Designing a minibinder against a cyanobacterial DUF1508 protein

The target is a DUF1508 domain-containing protein from Cyanobacteriota, possibly a single domain of it.

Target sequence: MHSPNDYWGFRVTCVLGEGGWHWRVSQGSGASTTSAEIYDHPDLAIEAGQRWIVATTLHNSLNRCLSELLMRNVLHHQEYKNLMRSVAASGA

Starting binder sequence: MTLQESLDAFREIAVANAPDDQLDELIEDHRQWARDHARVADRVERVYRPPNAASIVSNLRAFARDFALVADDLVRKRARVRAQ

Backbone model:
């Protein structure tokens, strides 16, 4: 198991699974998320977890803005879905 | 970490990970995403007036600018790939 990292307020670790390394990300005492993807080296897993944190942080920031617009009928459901998908498609 | 710092990091990742054989498509995608976010920001500014409208507009315009910058960086990457 690779050492924990503190990245943007998250703890990023790697865990050795059957086929290779996975990243695992948690924030505070909350539940962790573990990658479905497998990496050849623990450093690669950590880097991938950090990239996931960046994309997730932006996804959440965008959603806070867009969900309010959706709730107030300023934004259609189709527009909301398309805009939310842009962050995932670009960063993935 | 500020929104702009997050967007700057995101841009570096997006450009680095862009496959060489998908650059034309990715350039157009990022330009369209930039236009889409800017269009919604304009609509919020003109039509929607909640207490947090300025923050929403500012954030959407920051996303739009970042997508446009990604597209510009991808054009430069495409030029480097084509010169090889």
């Amino acid at each position: 198991m690779h050492s924990p990292n503190d990245y943007w307020g998250f703890r990023v670790t790697c865990v050795l699974g059957e086929g290779g390394w996975h990243w695992r990300v948690s924030q505070g005492s909350g539940a962790s998320t573990t990658s479905a993807e497998i990496y050849d080296h623990p450093d690669l897993a950590i880097e991938a977890g950090q990239r996931w944190i960046v994309a997730t942080t932006l996804h959440n920031s965008l959603n806070r803005c867009l969900s309010e617009l959706l709730m107030r009928n300023v934004l259609h459901h189709q527009e909301y879905k398309n805009l939310m998908r842009s962050v995932a498609a670009s960063g993935a | 970490m500020t929104l702009q710092e997050s967007l700057d990091a995101f841009r570096e990742i997006a450009v680095a990970n862009a496959p060489d054989d998908q650059l034309d498509e990715l350039i157009e995608d990022h330009r369209q995403w930039a236009r889409d976010h800017a269009r919604v920001a304009d609509r919020v500014e003109r039509v929607y007036r909640p207490p947090n409208a300025a923050s929403i507009v500012s954030n959407l315009r920051a996303f739009a600018r970042d997508f446009a910058l990604v597209a510009d960086d991808l054009v430069r990457k495409r030029a480097r790939v084509r010169a090889q």

All structures and binding outcomes here are computed predictions, with no measurements behind them.

Design 1. The swaps are D36E and R43K in binder helix 2 and F63K in helix 3. The starting binder has no reliable placement on the target, so the old residues have no known partners. The variant is predicted to bind less strongly than the start. It also finds no clear placement, leaving no contacts to explain the difference.

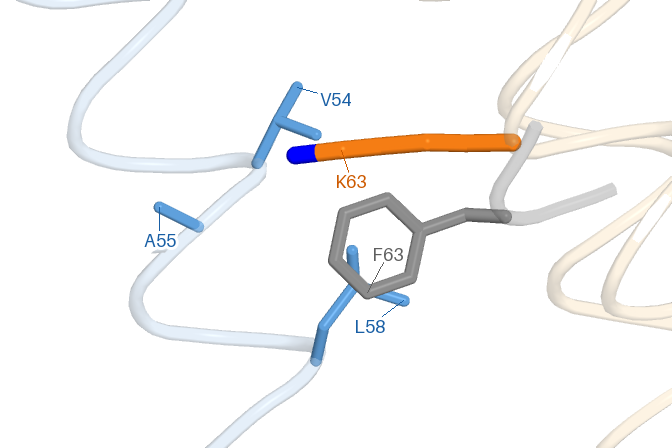
F63K near target Val54, Ala55 and Leu58, with the old binder overlaid on the new pose, the old side chain gray, the new one orange and target residues blue. These views use one predicted model apiece and draw its polar contacts as dashes; the description keeps to bonds found in a majority of the models.

Design 2. A9L and F10M change helix 1 of the still unplaced starting binder, and W33Y changes helix 2. Predicted binding strength is far higher, and all three swaps carry forward. The binder now docks convincingly: Leu9 meets target Val54, Met10 lies against target Val54, Ala55, Leu58 and Gly91, and Tyr33 rests on target Ser86. Leucine and flexible methionine plausibly suit this nonpolar patch, though no swap can be credited alone.

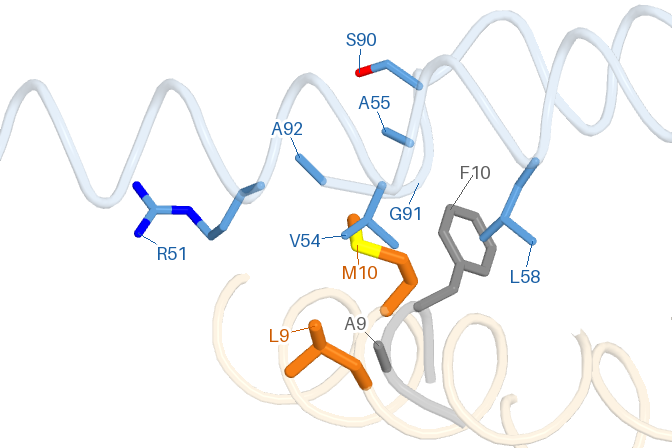
F10M and A9L near target Val54, Ala55, Leu58 and Gly91.

Design 3. L7V, M10A and L60V all shrink binder side chains. Leu7 touches target Leu58, Met10 covers the patch around it, and Leu60 grazes target Leu62, Leu66 and Leu69. Modelled binding worsens sharply against design 2. The docking becomes uncertain, perhaps because the shorter side chains leave gaps along the target's leucines.

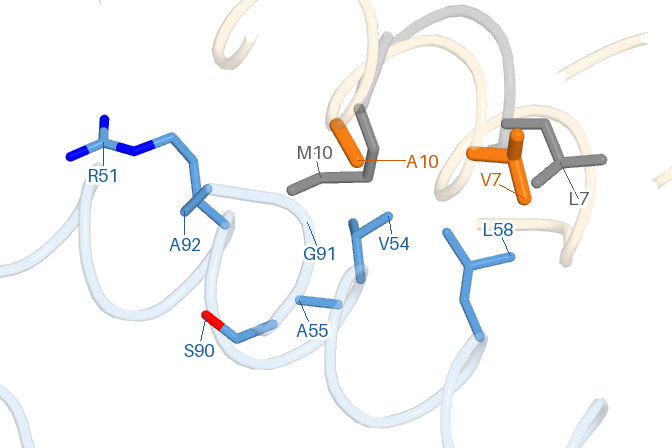
M10A and L7V overlaid on the earlier design's pose, near target Val54, Ala55 and Leu58.

Design 4. Y33H and H37W alter helix 2, where Tyr33 touches target Ser86 and His37 touches target Leu62 and Leu83. The variant is expected to bind much less strongly than design 2. His33 keeps its partner, while Trp37 also reaches target Leu66 and Val87 and hydrogen-bonds to target Ser86. These added contacts do not explain the loss, although tryptophan may be too bulky here.

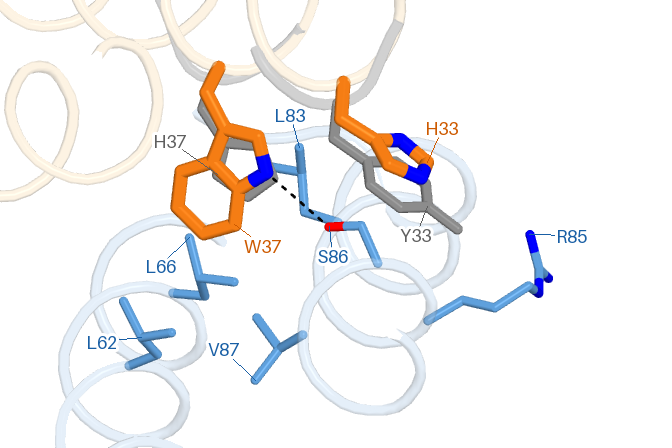
H37W and Y33H near target Leu62, Leu83, Ser86 and Val87.

Design 5. The swaps are R43L and N59W. In helix 2, Arg43 forms a salt bridge with target Glu79 and a hydrogen bond to the backbone of target Val74; in helix 3, Asn59 lies against target Cys65. Computed binding strength falls far below that of design 2, and no dependable pose remains. Leucine can make neither polar bond, and tryptophan may crowd the target helix.

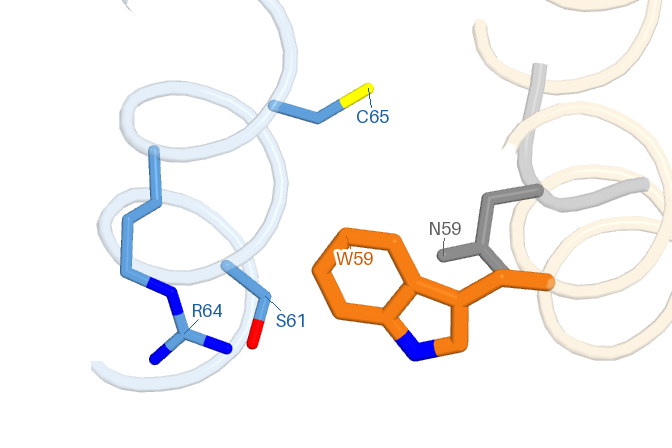
N59W near target Ser61, Arg64 and Cys65.

Design 6. L3E replaces a helix 1 leucine that brushes target Leu58 and Ser61, and V40A trims a helix 2 valine set against target Leu75 and Leu83. The prediction is a large loss of binding relative to design 2. The binder's position becomes unclear. A charge beside one target leucine and a gap beside the others could each contribute.

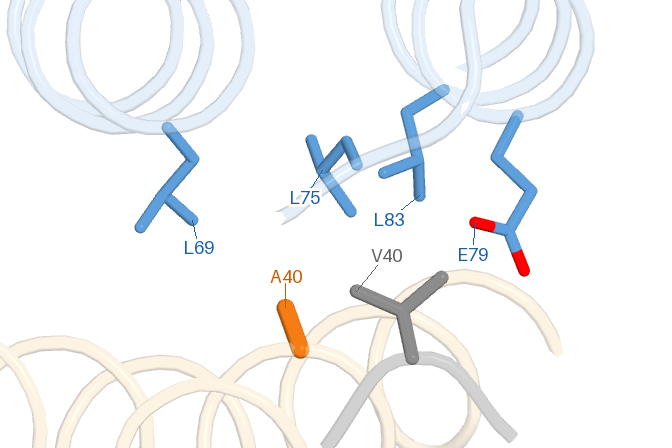
V40A near target Leu69, Leu75 and Leu83.

Design 7. F63P and F67K remove two rings from helix 3. Phe63 sits against target Leu58 and Leu62, and Phe67 against target Ser86. The variant is predicted to bind far less strongly than design 2 and has no settled placement. Proline probably disrupts the helix, while lysine puts a charge where a nonpolar ring was.

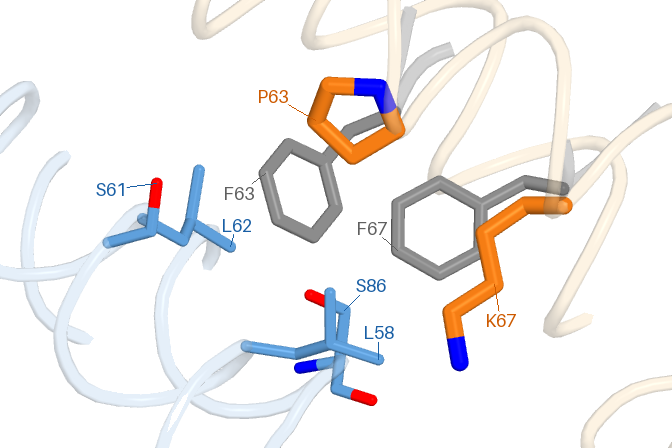
F63P and F67K overlaid on the earlier design's pose, near target Leu58, Leu62 and Ser86.

Design 8. The swaps are H37F and N52E. His37 touches target Leu62 and Leu83, and Asn52, in helix 3, hydrogen-bonds to target Glu68. Modelled binding strength is far higher than for design 2, making this the best design so far, and both swaps are kept. Phe37 meets the same leucines, which probably prefer its nonpolar ring. Glu52 trades the hydrogen bond for a like charge beside target Glu68, so its contacts suggest no benefit, but the swaps are not tested separately. Binder Met1 gains target Thr57, and binder Glu5 and Leu9 gain target Trp8, while Ser6 and Met10 lose some contact.

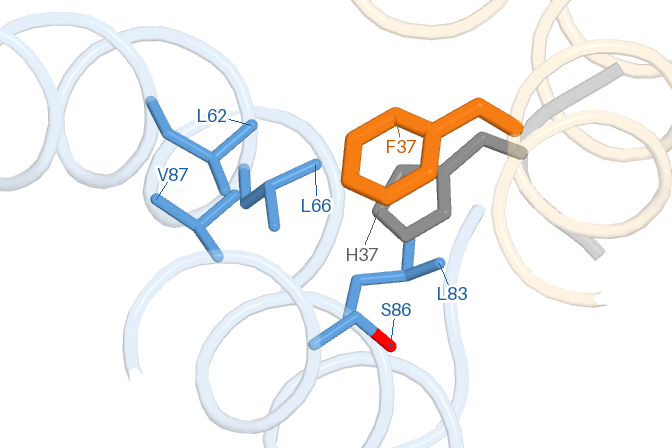
H37F near target Leu62, Leu66 and Leu83.

Design 9. The swaps are M1R, R43M and Y48L. Binder Met1 touches target Trp8 and Thr57, and Arg43 bonds to target Val74 and Glu79. Tyr48, in a loop, hydrogen-bonds to target Glu68 and lies against target Leu69, Arg72 and Val74. Computed binding worsens greatly against design 8, and the pose is no longer trustworthy. Neither Met43 nor Leu48 can supply the old side-chain bonds, a likely cost.

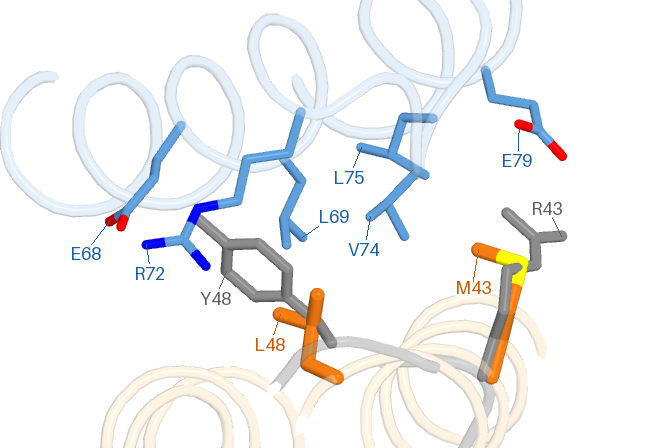
Y48L and R43M near target Glu68, Arg72, Val74 and Glu79.

Design 10. L9V shortens a contact with target Trp8 and Val54, E52N restores the asparagine beside target Glu68, and I56A trims a helix 3 contact with target Cys65 and Leu69. The variant is expected to bind less strongly than design 8. Val9 keeps its partners and Asn52 regains its hydrogen bond, but Ala56 only skims target Cys65, and binder Asn59 loses it. Reduced nonpolar contact may outweigh the restored bond.

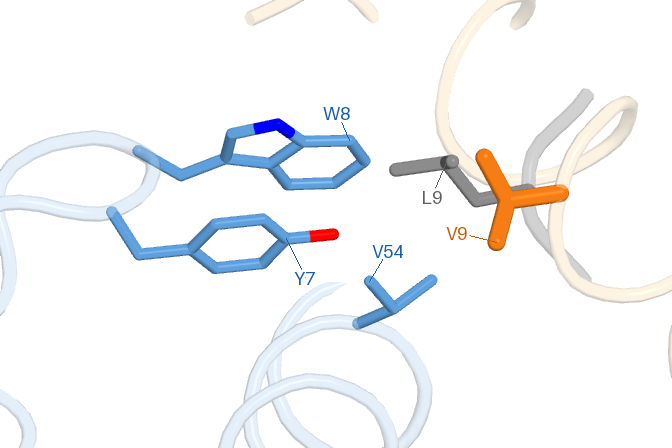
L9V near target Tyr7, Trp8 and Val54.

Design 11. The swaps are E5R, L9S and F63Y. Binder Glu5 touches target Trp8, Leu9 touches target Trp8 and Val54, and Phe63 touches target Leu58, Leu62 and Val87. Predicted binding strength is lower than for design 8. Arg5 makes only faint contact, Ser9 keeps its partners, and Tyr63 adds a hydrogen bond to the backbone of target Leu58. Hydroxyl groups may be poorly suited to these greasy surroundings.

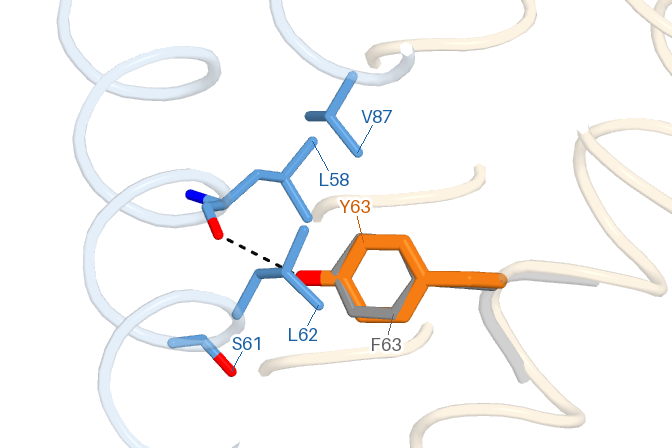
F63Y near target Leu58, Leu62 and Val87.

Design 12. M10L, N17V and R65E come together. Binder Met10 touches target Leu58, Asn17 grazes target Arg51 and Ala92, and Arg65 has no consistent target partner. In the model, binding worsens against design 8. Leu10 still meets target Leu58, Val17 brushes only target Ala92, and Glu65 remains unengaged. Such small contact changes leave the decline unexplained.

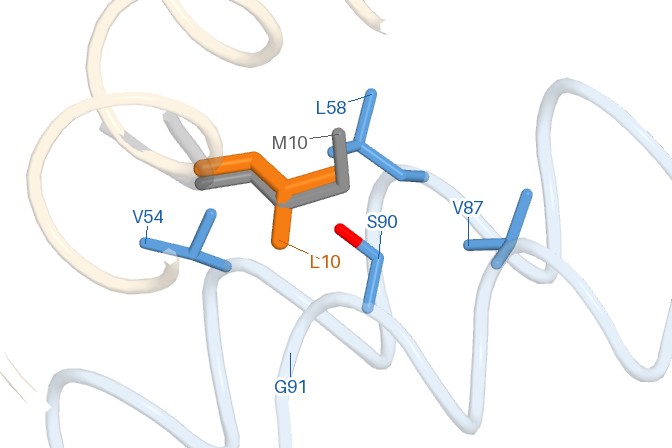
M10L near target Val54, Leu58 and Gly91.

Design 13. S6V replaces a helix 1 serine against target Leu58, and F37R replaces the ring against target Leu62 and Leu83. The variant is predicted to bind much less strongly than design 8, and no clear docking emerges. Burying arginine among leucines is a likely cause, though the branched Val6 may also fit poorly.

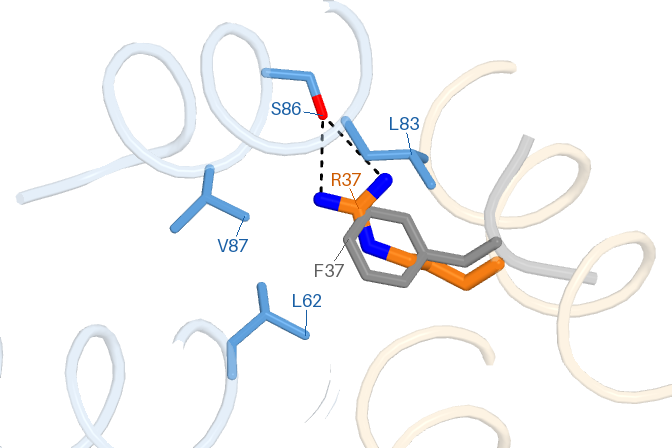
F37R near target Leu62, Leu83 and Val87.

Design 14. S6M and M10L change two binder residues that both touch target Leu58. Computed binding strength is far lower than for design 8. Met6 spreads across target Trp8, Val54, Thr57 and Leu58, while Leu10 shifts to target Val54, Ala55 and Ala92. Binder Met1, Glu5 and Ile13 lose contacts. Since Leu10 stays against target Leu58 in design 12, the larger Met6 may be displacing its neighbors.

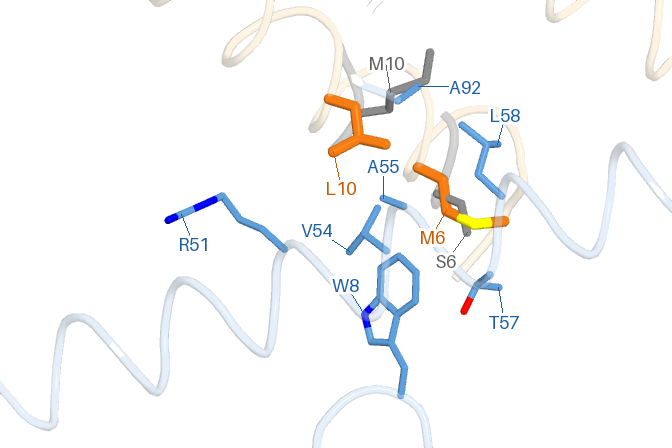
M10L and S6M near target Trp8, Val54, Thr57 and Leu58.

Design 15. The swaps are M1R, Y33R and D36N. Binder Met1 touches target Trp8 and Thr57, Tyr33 rests on target Ser86, and Asp36 skims target Leu83. Binding is expected to weaken relative to design 8. Arg1 disengages, Asn36 changes little, and Arg33 adds a hydrogen bond to the backbone of target Ser86. Binder His30 loses its hydrogen bond to target Ser90, and binder Phe67 loses target Val87, so the new bond may not repay the losses.

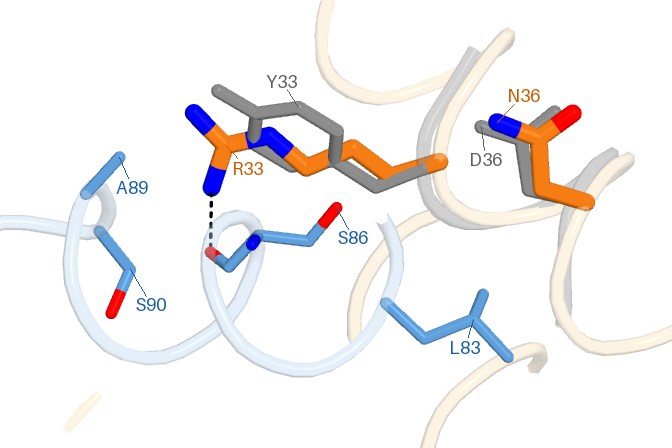
Y33R and D36N near target Leu83, Ser86 and Ser90.

Design 16. The swaps are F37L, V47L and I56M. Binder Phe37 touches target Leu62 and Leu83, Val47 grazes target Val74, and Ile56 touches target Cys65 and Leu69. The variant is predicted to bind far less strongly than design 8. Leu37 keeps only target Leu83, Leu47 presses against target Val74, and Met56 moves from target Cys65 toward Glu68. Binder Tyr48 loses its hydrogen bond to that glutamate, suggesting that its new neighbors crowd it.

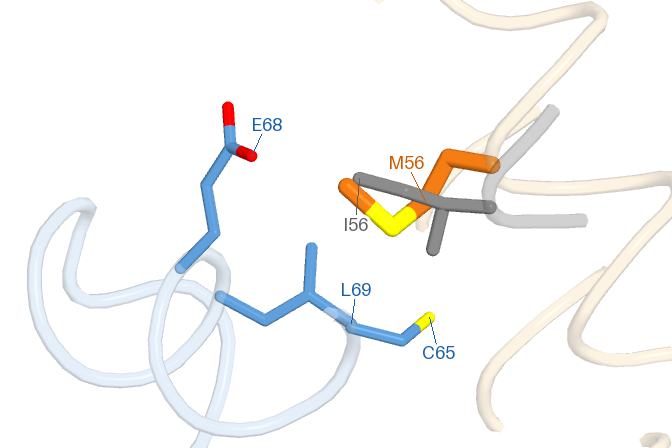
I56M near target Cys65, Glu68 and Leu69.

Design 17. The swaps are I13R, V47A and L60F. In helix 1, Ile13 lies against target Arg51 and Val54. Binder Val47 lightly touches target Val74, and Leu60 brushes target Leu62, Leu66 and Leu69. Modelled binding strength drops far below that of design 8, and the placement becomes doubtful. Arg13 may repel target Arg51, and the size changes at binder positions 47 and 60 could disturb the helical bundle.

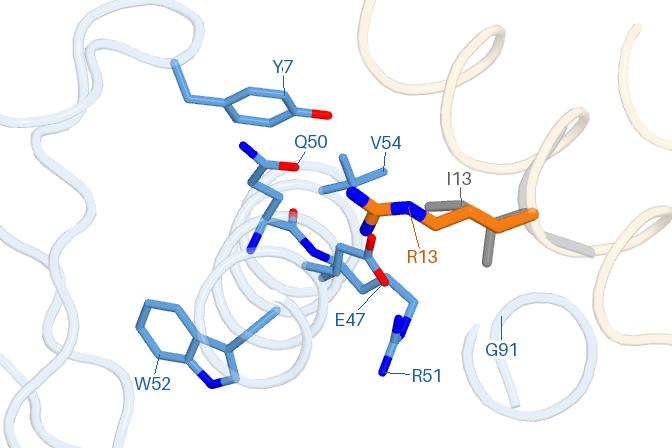
I13R overlaid on the earlier design's pose, near target Arg51 and Val54.

Design 18. L9F enlarges the binder residue against target Trp8 and Val54, and F63L shrinks the one against target Leu58, Leu62 and Val87. Predicted binding worsens sharply against design 8. Phe9 trades target Trp8 for Arg51, Leu63 retains only target Leu62, and binder Met10 also leaves target Leu58. Uncovering that leucine is a plausible cost.

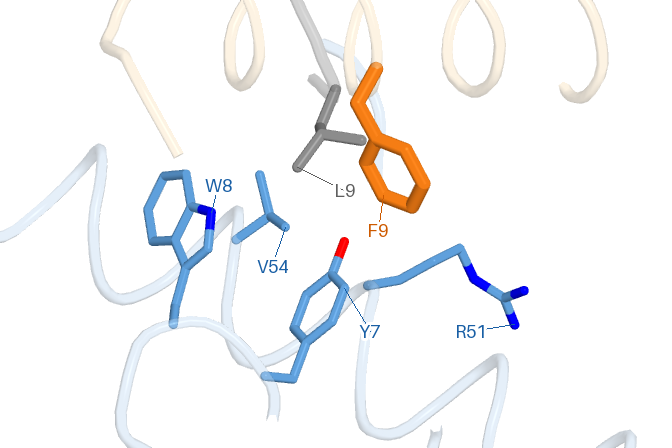
L9F near target Trp8, Arg51 and Val54.

Design 19. A14T changes a helix 1 alanine that just reaches target Ser90, and F37L again replaces the ring against target Leu62 and Leu83. The variant is expected to bind about as strongly as design 8, which stays in place. Thr14 has no lasting contact, and Leu37 keeps only target Leu83. Leucine thus seems tolerable here, pointing toward V47L or I56M as the problem in design 16.

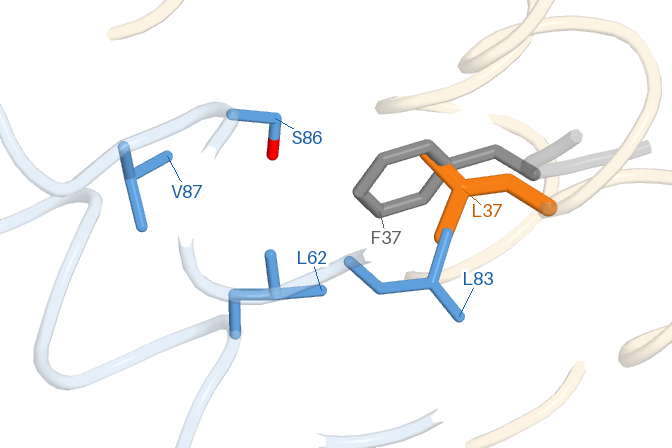
F37L near target Leu62, Leu83 and Val87.

The best design overall is design 8, carrying A9L, F10M, W33Y, H37F and N52E. It has a well-defined modelled interface and is predicted to bind far more strongly than the start.

Final binder sequence: MTLQESLDLMREIAVANAPDDQLDELIEDHRQYARDFARVADRVERVYRPPEAASIVSNLRAFARDFALVADDLVRKRARVRAQ

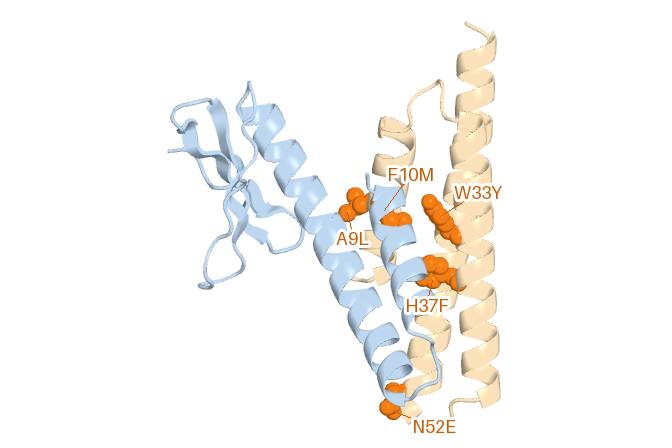
The whole final complex, with the target pale blue, the binder pale orange and side chains that differ from the start as orange spheres.

The predictions favor a binder that covers the target's nonpolar helical surface with closely fitted side chains. Most swaps are tested in groups, so preferences at single positions are inferences. Around target Trp8, Val54 and Leu58, the favored binder residues are Met1, Leu7, Leu9, Met10 and Ile13, with a small Ser6. Target Leu62, Leu83 and Val87 are well served by binder Phe63 and a nonpolar residue at position 37, either phenylalanine or leucine. Binder Val40 and Ile56 extend this cover to target Leu75, Cys65 and Leu69, while binder Tyr33 and Phe67 lie near target Ser86 and Ser90.

At the edges, the predictions favor keeping binder Arg43 for target Glu79 and the Val74 backbone, and binder Tyr48 for target Glu68. They disfavor charges on the nonpolar face, proline within a helix, trimming interface residues to alanine, and extra bulk at binder positions 6, 37 and 59. Added contacts or hydrogen bonds do not by themselves ensure stronger predicted binding.